# Shaping a nanobody against a Pneumocystis deaminase domain

The starting design is a 126-residue nanobody that sits against a largely helical patch of a CMP/dCMP-type deaminase domain-containing protein from Pneumocystis. The structures and binding outcomes here are computed predictions, not measurements, and would need to be confirmed by experiment.

Target sequence: MNQQTDEYFMKEAIKEANKCTPTKKAFCVGAVIVKNGKIESRGFSRELPNNTHAEECALMKLPDIKIAISAEMYTTMEPCSIRLSGKLPCVNRIIYSGIKRVVFGVKEPNTFVKCTGMSTLRKHGIEVKFIQKMEKECLNIAQQGHS

Starting nanobody: QVQLQESGGGLVQAGGSLTLSCAVSGLTADKYLFGWFRQAPGKEREFVAAIIWLHGRTYYTDSVKGRFTISRDNAKNTVFLQMNSLKPEDTAVYYCAALHSDYLLYYEDENLYAYWGQGTQVTVSS

The two are predicted to dock like this:
Amino acid sequence: MNQQTDEYFMKEAIKEANKCTPTKKAFCVGAVIVKNGKIESRGFSRELPNNTHAEECALMKLPDIKIAISAEMYTTMEPCSIRLSGKLPCVNRIIYSGIKRVVFGVKEPNTFVKCTGMSTLRKHGIEVKFIQKMEKECLNIAQQGHS
Amino acid sequence: QVQLQESGGGLVQAGGSLTLSCAVSGLTADKYLFGWFRQAPGKEREFVAAIIWLHGRTYYTDSVKGRFTISRDNAKNTVFLQMNSLKPEDTAVYYCAALHSDYLLYYEDENLYAYWGQGTQVTVSS
């Protein structure tokens, strides 16, 4: 996908992030799943029960998980690679789904183990792109409710 | 009732080829990775290869890369291990095993595989 197309779908993920109910201790993240230039699913942080992440919501809302095979994901924040709550990490769900490419807007702040979303996805054969020009917007939206 | 049944083992000369099969029944294969492990006499069981059933992404231990190919056939509910350029060091009992996708990042850890076949012997003569 060219850079203008990636920016378009990242703006759609930003629209999803703005649907989150802000909270003091959680990020507002949005995600869209794109196949053949068409958005097949959308999700945002805590849209579904049990503290779900945007990426999880977008994947879970697909009418058929096989639609994700060779699809692209746009997410406003780097997907998580470790989850201490015992829930499936976002990178695990993305790898399992067959998503071929992930585009994100802001890196996960304060990653304190060797596990980052970018490096884990790449290790499992998924292309990863960071849209640095949209980083401040994605970060500001992610931190709504923190102030 | 989950069943994994290996077949295709046997005796082969060094440099030869062999195809192992693992027939899968009693589970929803789309939710699993399937792995091959092997255990040589006097050694611990080790990871060989794995495949994500849903879309076919594969993983290999370094010693078999370029020689072994894992694959699956949806219509037959079967996992395959094509072994080429066999060496005496490949002699082992080969086991098919299933790992729930919840643990996919740990596909090399035999302790997380929930279901195991009984094994098939592969012997590579020099």

Residues are numbered sequentially along each chain, without an antibody numbering scheme. The binder's CDR2 loop reaches from the target's Ile65 and Lys66 across Tyr96 to His124. CDR3 lies against the target's Leu88, Asn92, Ile95, Tyr96 and His124, while CDR1 adds a backbone hydrogen bond to Tyr96. Every mutation is in the binder, and each variant is made from the running best and compared with it.

## Variant 1: L54F

Leu54 in CDR2 rests against the target's Ile65, Lys66, Tyr96 and Ser97. Changing it to phenylalanine is expected to help greatly, and this variant becomes the running best. Phe54 keeps those neighbors and also reaches Ile69. The larger, flat ring probably covers more of the nonpolar surface offered by the isoleucines, the tyrosine and the lysine's hydrocarbon stem.

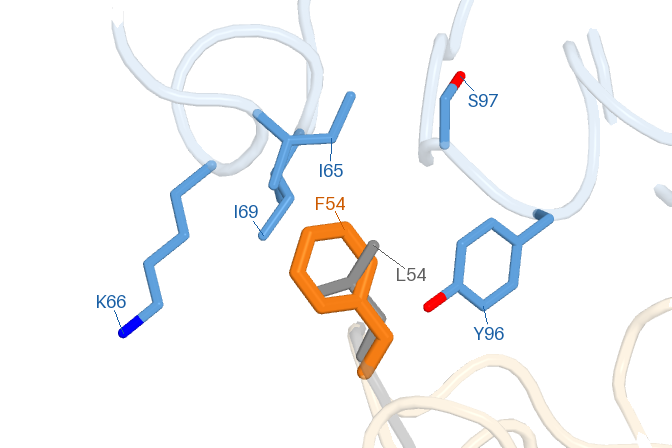
L54F beside Ile65, Lys66, Ile69, Tyr96 and Ser97, with the old side chain gray, the new one orange and target residues blue. In every panel, a dashed line is a polar contact in that particular model; some don't hold up in repeat predictions, and the text doesn't count them.

## Variant 2: F54Y/L105S

F54Y adds a hydroxyl to the ring lying by the target's Ile65 and Ile69, while L105S shrinks a CDR3 leucine touching Asn92 and His124. The pair is expected to hurt badly, and no reliable binding arrangement emerges. Burying a hydroxyl without a partner could be costly, as could losing the leucine's nonpolar surface.

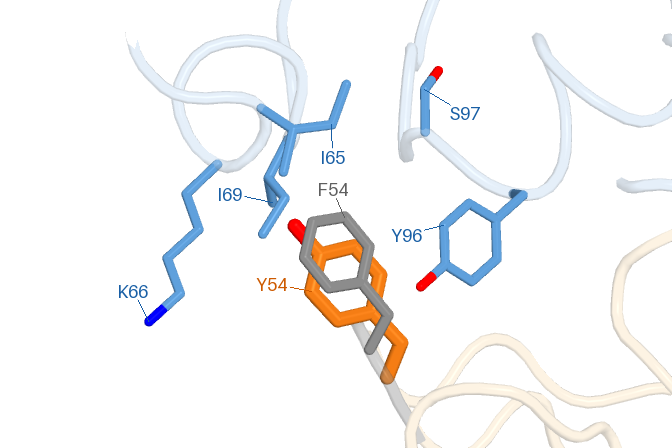
F54Y among the target's Ile65, Lys66, Ile69, Tyr96 and Ser97.

## Variant 3: D30W

Asp30 in CDR1, here replaced by tryptophan, hydrogen-bonds through its backbone to the target's Tyr96. The mutation is expected to hurt, so Asp30 stays. Trp30 preserves the bond and even lays its side chain against Tyr96, so the contacts do not explain the loss. An added contact need not make a better design.

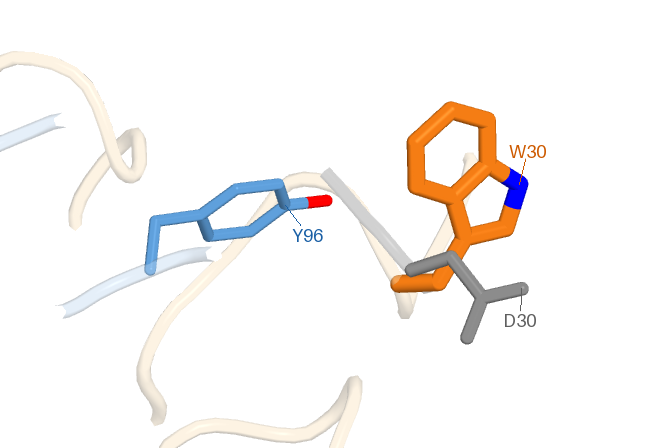
D30W next to the target's Tyr96.

## Variant 4: Y59L/N111D

Tyr59 in CDR2 both touches and hydrogen-bonds to the target's His124, whereas Asn111 in CDR3 has no lasting target contact. Leucine and aspartate in their places are expected to help, and both enter the running best.

Leu59 still touches His124 without the hydrogen bond, and Asp111 stays clear of the target. The binder's Arg57 shifts its hydrogen bonding from the backbone of His124 to that of Gly98 and Ile99. Leu104 gains a backbone bond to the target's Asn92, and Leu105 leaves His124. The loops may be settling into a better fit, though neither mutation can be credited alone.

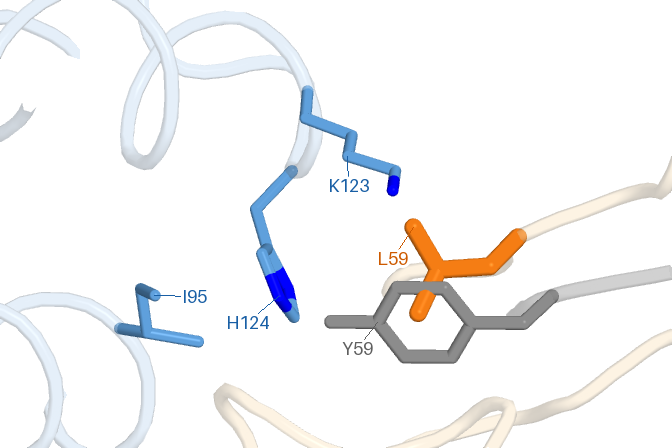
Y59L near the target's Ile95, Lys123 and His124.

## Variant 5: L59S/L104N

Small polar residues replace two leucines: Leu59, against the target's His124, and Leu104 in CDR3, against Asn92, Ile95 and Tyr96. A large setback is expected, with the complex no longer modelled convincingly. Serine and asparagine probably cannot supply the nonpolar cover that the leucines give these helices.

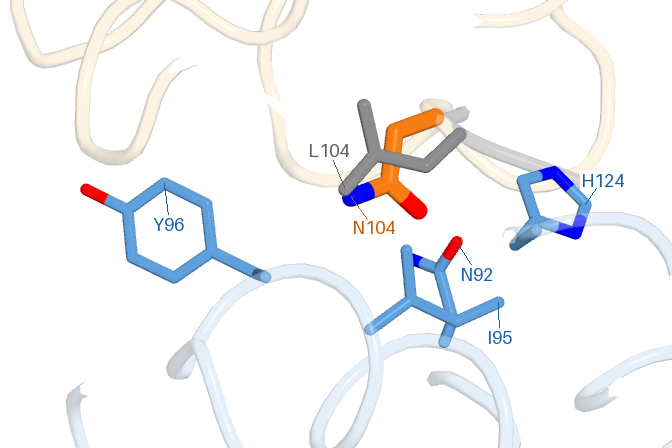
L104N with the target's Asn92, Ile95, Tyr96 and His124.

## Variant 6: F54R/L59Y

Arginine replaces the ring beside the target's Ile65 and Ile69, and Leu59, next to His124, returns to tyrosine. This combination is expected to hurt severely and leaves the binder's placement uncertain. Earlier designs accommodate Tyr59, so the likelier cause is a positive charge on a nonpolar patch near the target's Lys66.

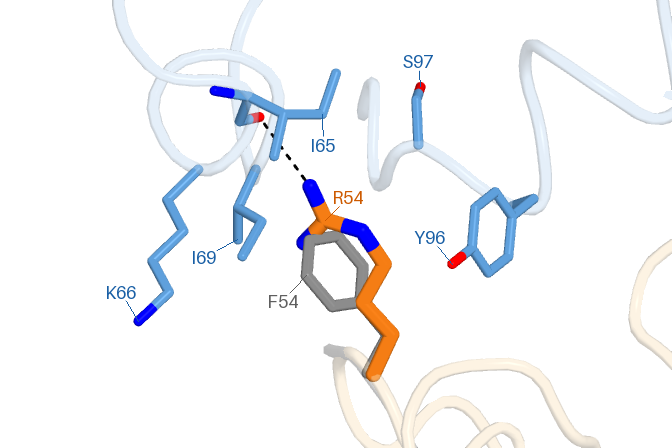
F54R facing the target's Ile65, Lys66, Ile69, Tyr96 and Ser97.

## Variant 7: F54R/Y107I

The same replacement of Phe54 now accompanies isoleucine at Tyr107, a CDR3 residue lying against the target's Lys123 and His124. Together they are expected to hurt considerably. Arg54 hydrogen-bonds to the backbone of Ile65 and Ser97 but no longer lies against Lys66, and Ile107 keeps only His124. The new bonds apparently do not compensate for giving up both aromatic rings.

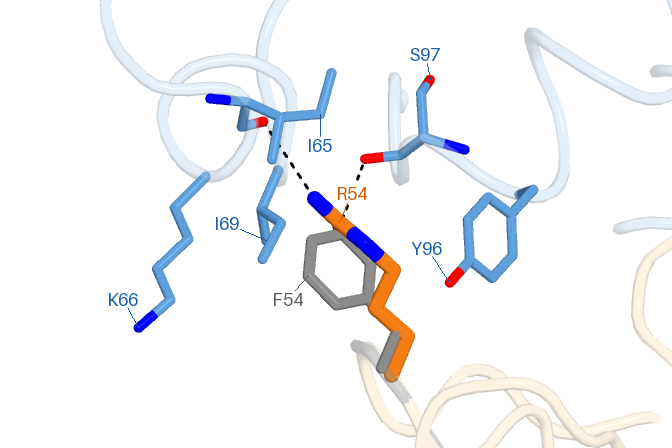
F54R with the target's Ile65, Lys66, Ile69, Tyr96 and Ser97.

## Variant 8: D102S/L104M

In CDR3, serine replaces Asp102, which touches the target's Leu88. Methionine replaces Leu104, which nestles against Asn92, Ile95 and Tyr96 and hydrogen-bonds through its backbone to Asn92 and His124. The mutations are expected to do substantial harm.

Ser102 only grazes Leu88 and Asn92. Met104 loses the close fit against Asn92 and the bond to His124, and the binder's Leu105 leaves the target's Thr120. The loop seems to sit less snugly, through either mutation or both.

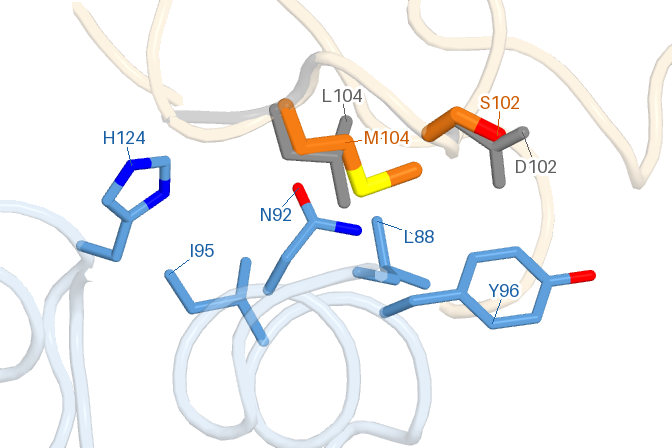
L104M and D102S near the target's Leu88, Asn92, Ile95, Tyr96 and His124.

## Variant 9: I52Y/H55E

In CDR2, Ile52 only brushes the target's Ile95 and His124, while His55 touches Ile69 and Gly98 and hydrogen-bonds to the backbone of Ile95 and Tyr96. Substituting tyrosine and glutamate is expected to hurt heavily, and no dependable complex results. Histidine can donate hydrogen bonds to backbone carbonyls, which charged glutamate cannot. The bulky tyrosine may also crowd the interface.

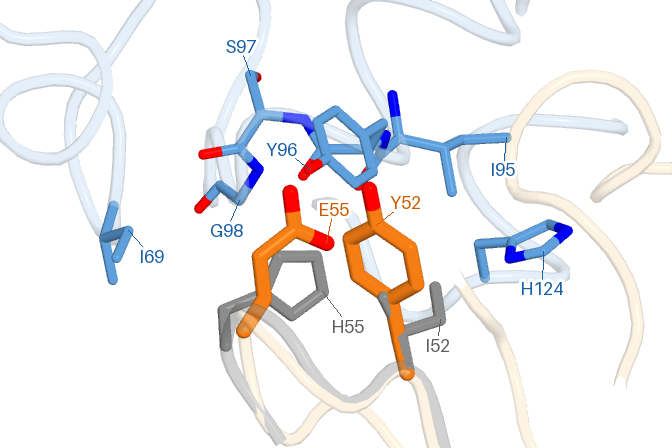
H55E and I52Y laid onto the earlier design's pose, with the target's Ile69, Ile95, Tyr96, Gly98 and His124 among the residues drawn.

## Variant 10: I52L/R57I

The lightly engaged Ile52 becomes leucine. Isoleucine replaces Arg57, which lies along the target's Gly98 and hydrogen-bonds to the backbone there and at Ile99. The expected penalty is large, and the binder finds no well-defined position. An isoleucine side chain cannot hydrogen-bond to that target loop, a plausible cause, although the change at 52 may contribute.

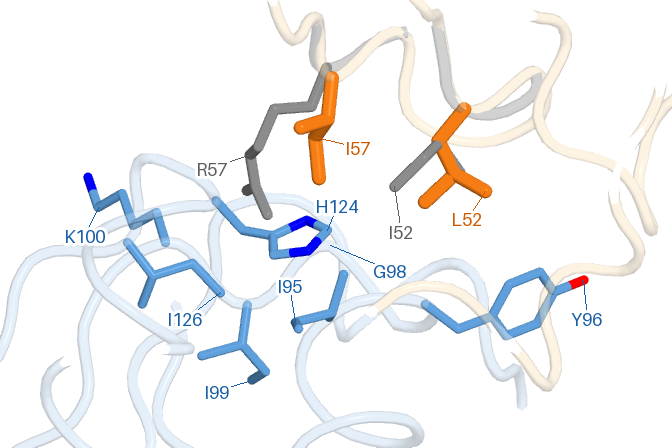
R57I and I52L laid onto the earlier design's pose, near the target's Ile95, Gly98, Ile99 and His124.

## Variant 11: F54Q/Y107L

Glutamine replaces Phe54 by the target's Ile65 and Ile69, and leucine replaces Tyr107 by Lys123 and His124. This too is expected to hurt a great deal, with no trustworthy docking. Glutamine is uncharged, so the problem may be polarity at 54 or the loss of broad ring surfaces at either site.

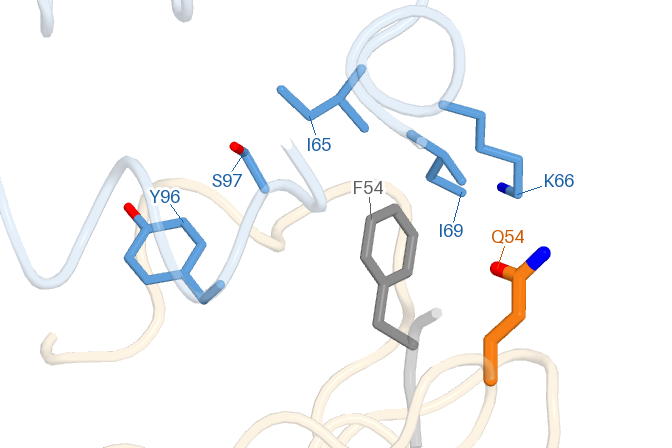
F54Q beside the target's Ile65, Lys66, Ile69, Tyr96 and Ser97.

## Variant 12: F54L/D111N

Two starting residues return: leucine for Phe54, which spans the target's Ile65 to Tyr96 patch, and asparagine for Asp111, which has no steady partner. The reversal is expected to hurt sharply.

Leu54 misses Ile65 and Ser97, and Asn111 stays out of contact. The binder's Arg57 loses its bond to Gly98, Leu104 its bond to His124, and Leu105 its contact with Thr120. A new salt bridge from Asp30 to the target's Lys66 apparently cannot offset this loosening.

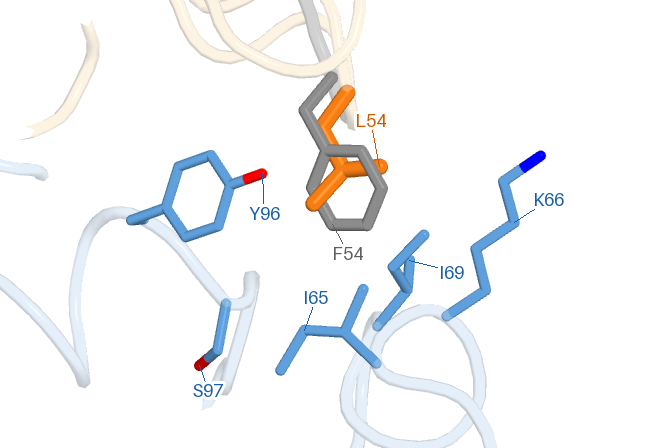
F54L against the target's Ile65, Lys66, Ile69, Tyr96 and Ser97.

## Variant 13: Y103S/Y106D

Serine and aspartate replace two CDR3 tyrosines: Tyr103, which skims the target's Asn92, and Tyr106, which has no persistent target contact. The pair is expected to help and joins the running best. Ser103 still only skims Asn92 and Asp106 remains free, so contacts offer no explanation. Shedding bulky, little-used rings may favor the loop's bound shape.

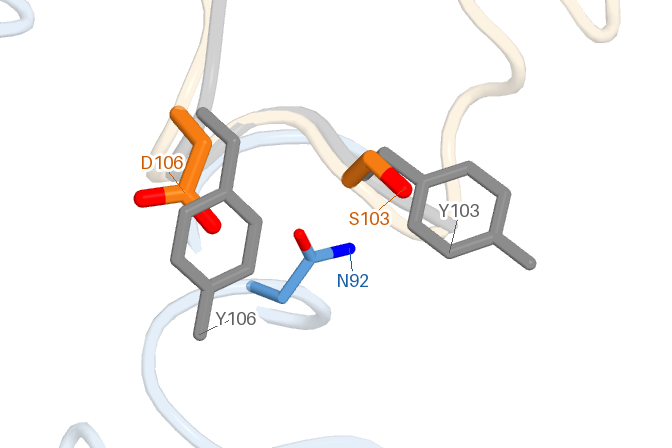
Y103S and Y106D near the target's Asn92.

## Variant 14: F54L

Here the only mutation is leucine for Phe54, whose ring meets the target's Ile65, Lys66, Ile69, Tyr96 and Ser97. By itself it is expected to hurt greatly. Leu54 retains just Lys66 and Tyr96. The binder's Arg57 no longer rests on Gly98, and Leu104 loses its backbone bonds to Asn92 and His124. This isolates the value of phenylalanine and suggests that it steadies both CDR2 and CDR3.

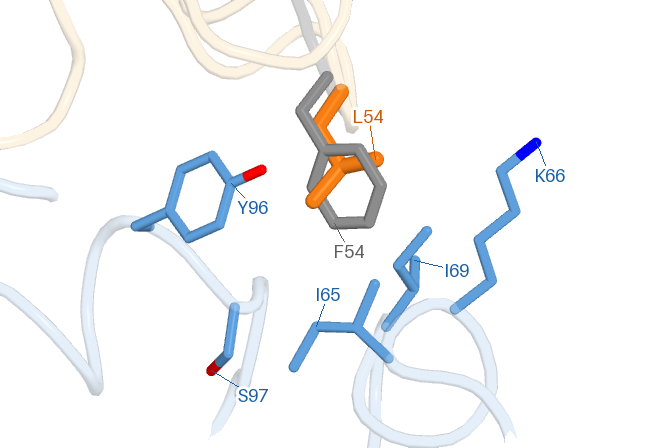
F54L among the target's Ile65, Lys66, Ile69, Tyr96 and Ser97.

## Variant 15: D102P

Proline replaces Asp102, the CDR3 residue touching the target's Leu88. Severe harm is expected, and the model settles on no credible complex. Proline restricts the backbone and lacks an amide hydrogen, so it may distort the stretch that presents the binder's Ser101 and Leu104 to the target.

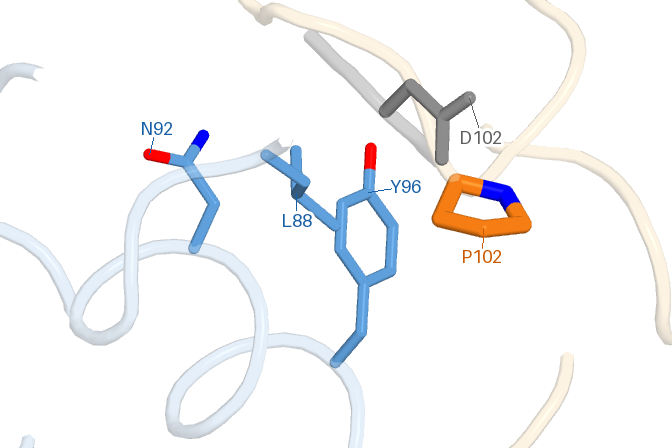
D102P near the target's Leu88, Asn92 and Tyr96.

## Variant 16: L104F

Phenylalanine replaces Leu104, which fits against the target's Asn92, Ile95 and Tyr96. The larger side chain is expected to hurt badly and is not kept. The backbone bonds to Asn92 and His124 survive, but Phe104 no longer fits against Asn92, and the binder's Leu105 loses Thr120. The variant with methionine here shares these losses, suggesting that this site needs leucine's shape as well as its nonpolar character.

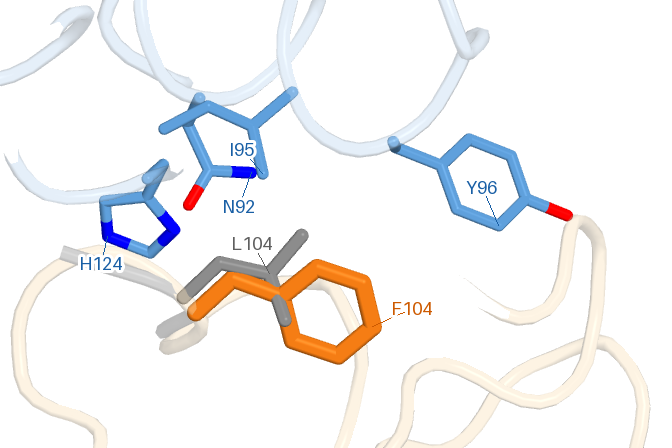
L104F with the target's Asn92, Ile95, Tyr96 and His124.

## The resulting design

Variant 13 is the best overall, carrying L54F/Y59L/Y103S/Y106D/N111D. It is predicted to bind far better than the start, with a confidently modelled interface. Its Leu105 touches the target's Pro89, Val91, Asn92 and Thr120, and its Glu108 forms a salt bridge with Lys123.

Final nanobody: QVQLQESGGGLVQAGGSLTLSCAVSGLTADKYLFGWFRQAPGKEREFVAAIIWFHGRTLYTDSVKGRFTISRDNAKNTVFLQMNSLKPEDTAVYYCAALHSDSLLDYEDEDLYAYWGQGTQVTVSS

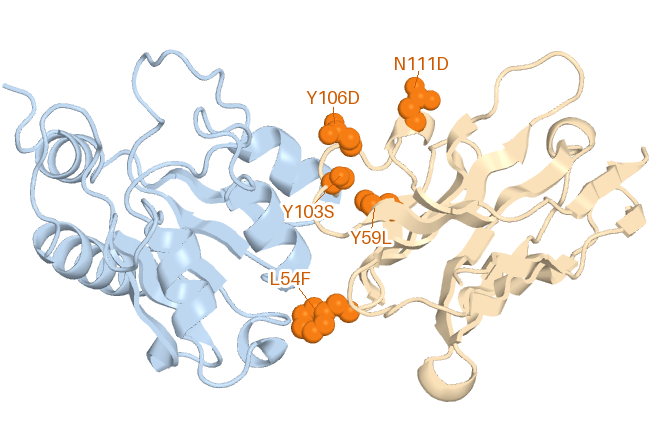
The whole final complex, with the target pale blue, the binder pale orange and side chains that differ from the start as orange spheres.

## What this target wants from a binder

The predictions most clearly favor phenylalanine at binder position 54, covering the target's Ile65, Lys66, Ile69, Tyr96 and Ser97, and leucine at 104, fitted against Asn92, Ile95 and Tyr96. They also support keeping His55 and Arg57 as hydrogen-bond donors to the target backbone from Ile95 to Ile99, with Leu59 and Tyr107 against His124 and Leu105 reaching Thr120. These latter preferences rest on paired mutations and are less certain, as is the benefit of small polar residues at 103 and 106 and aspartate at 111.

The predictions argue against smaller, polar or charged side chains at 54, reshaping 104, proline at 102 and tryptophan at 30. They favor matching each side chain to its own patch, since the aromatic ring expected to help at 54 is expected to hurt at 104.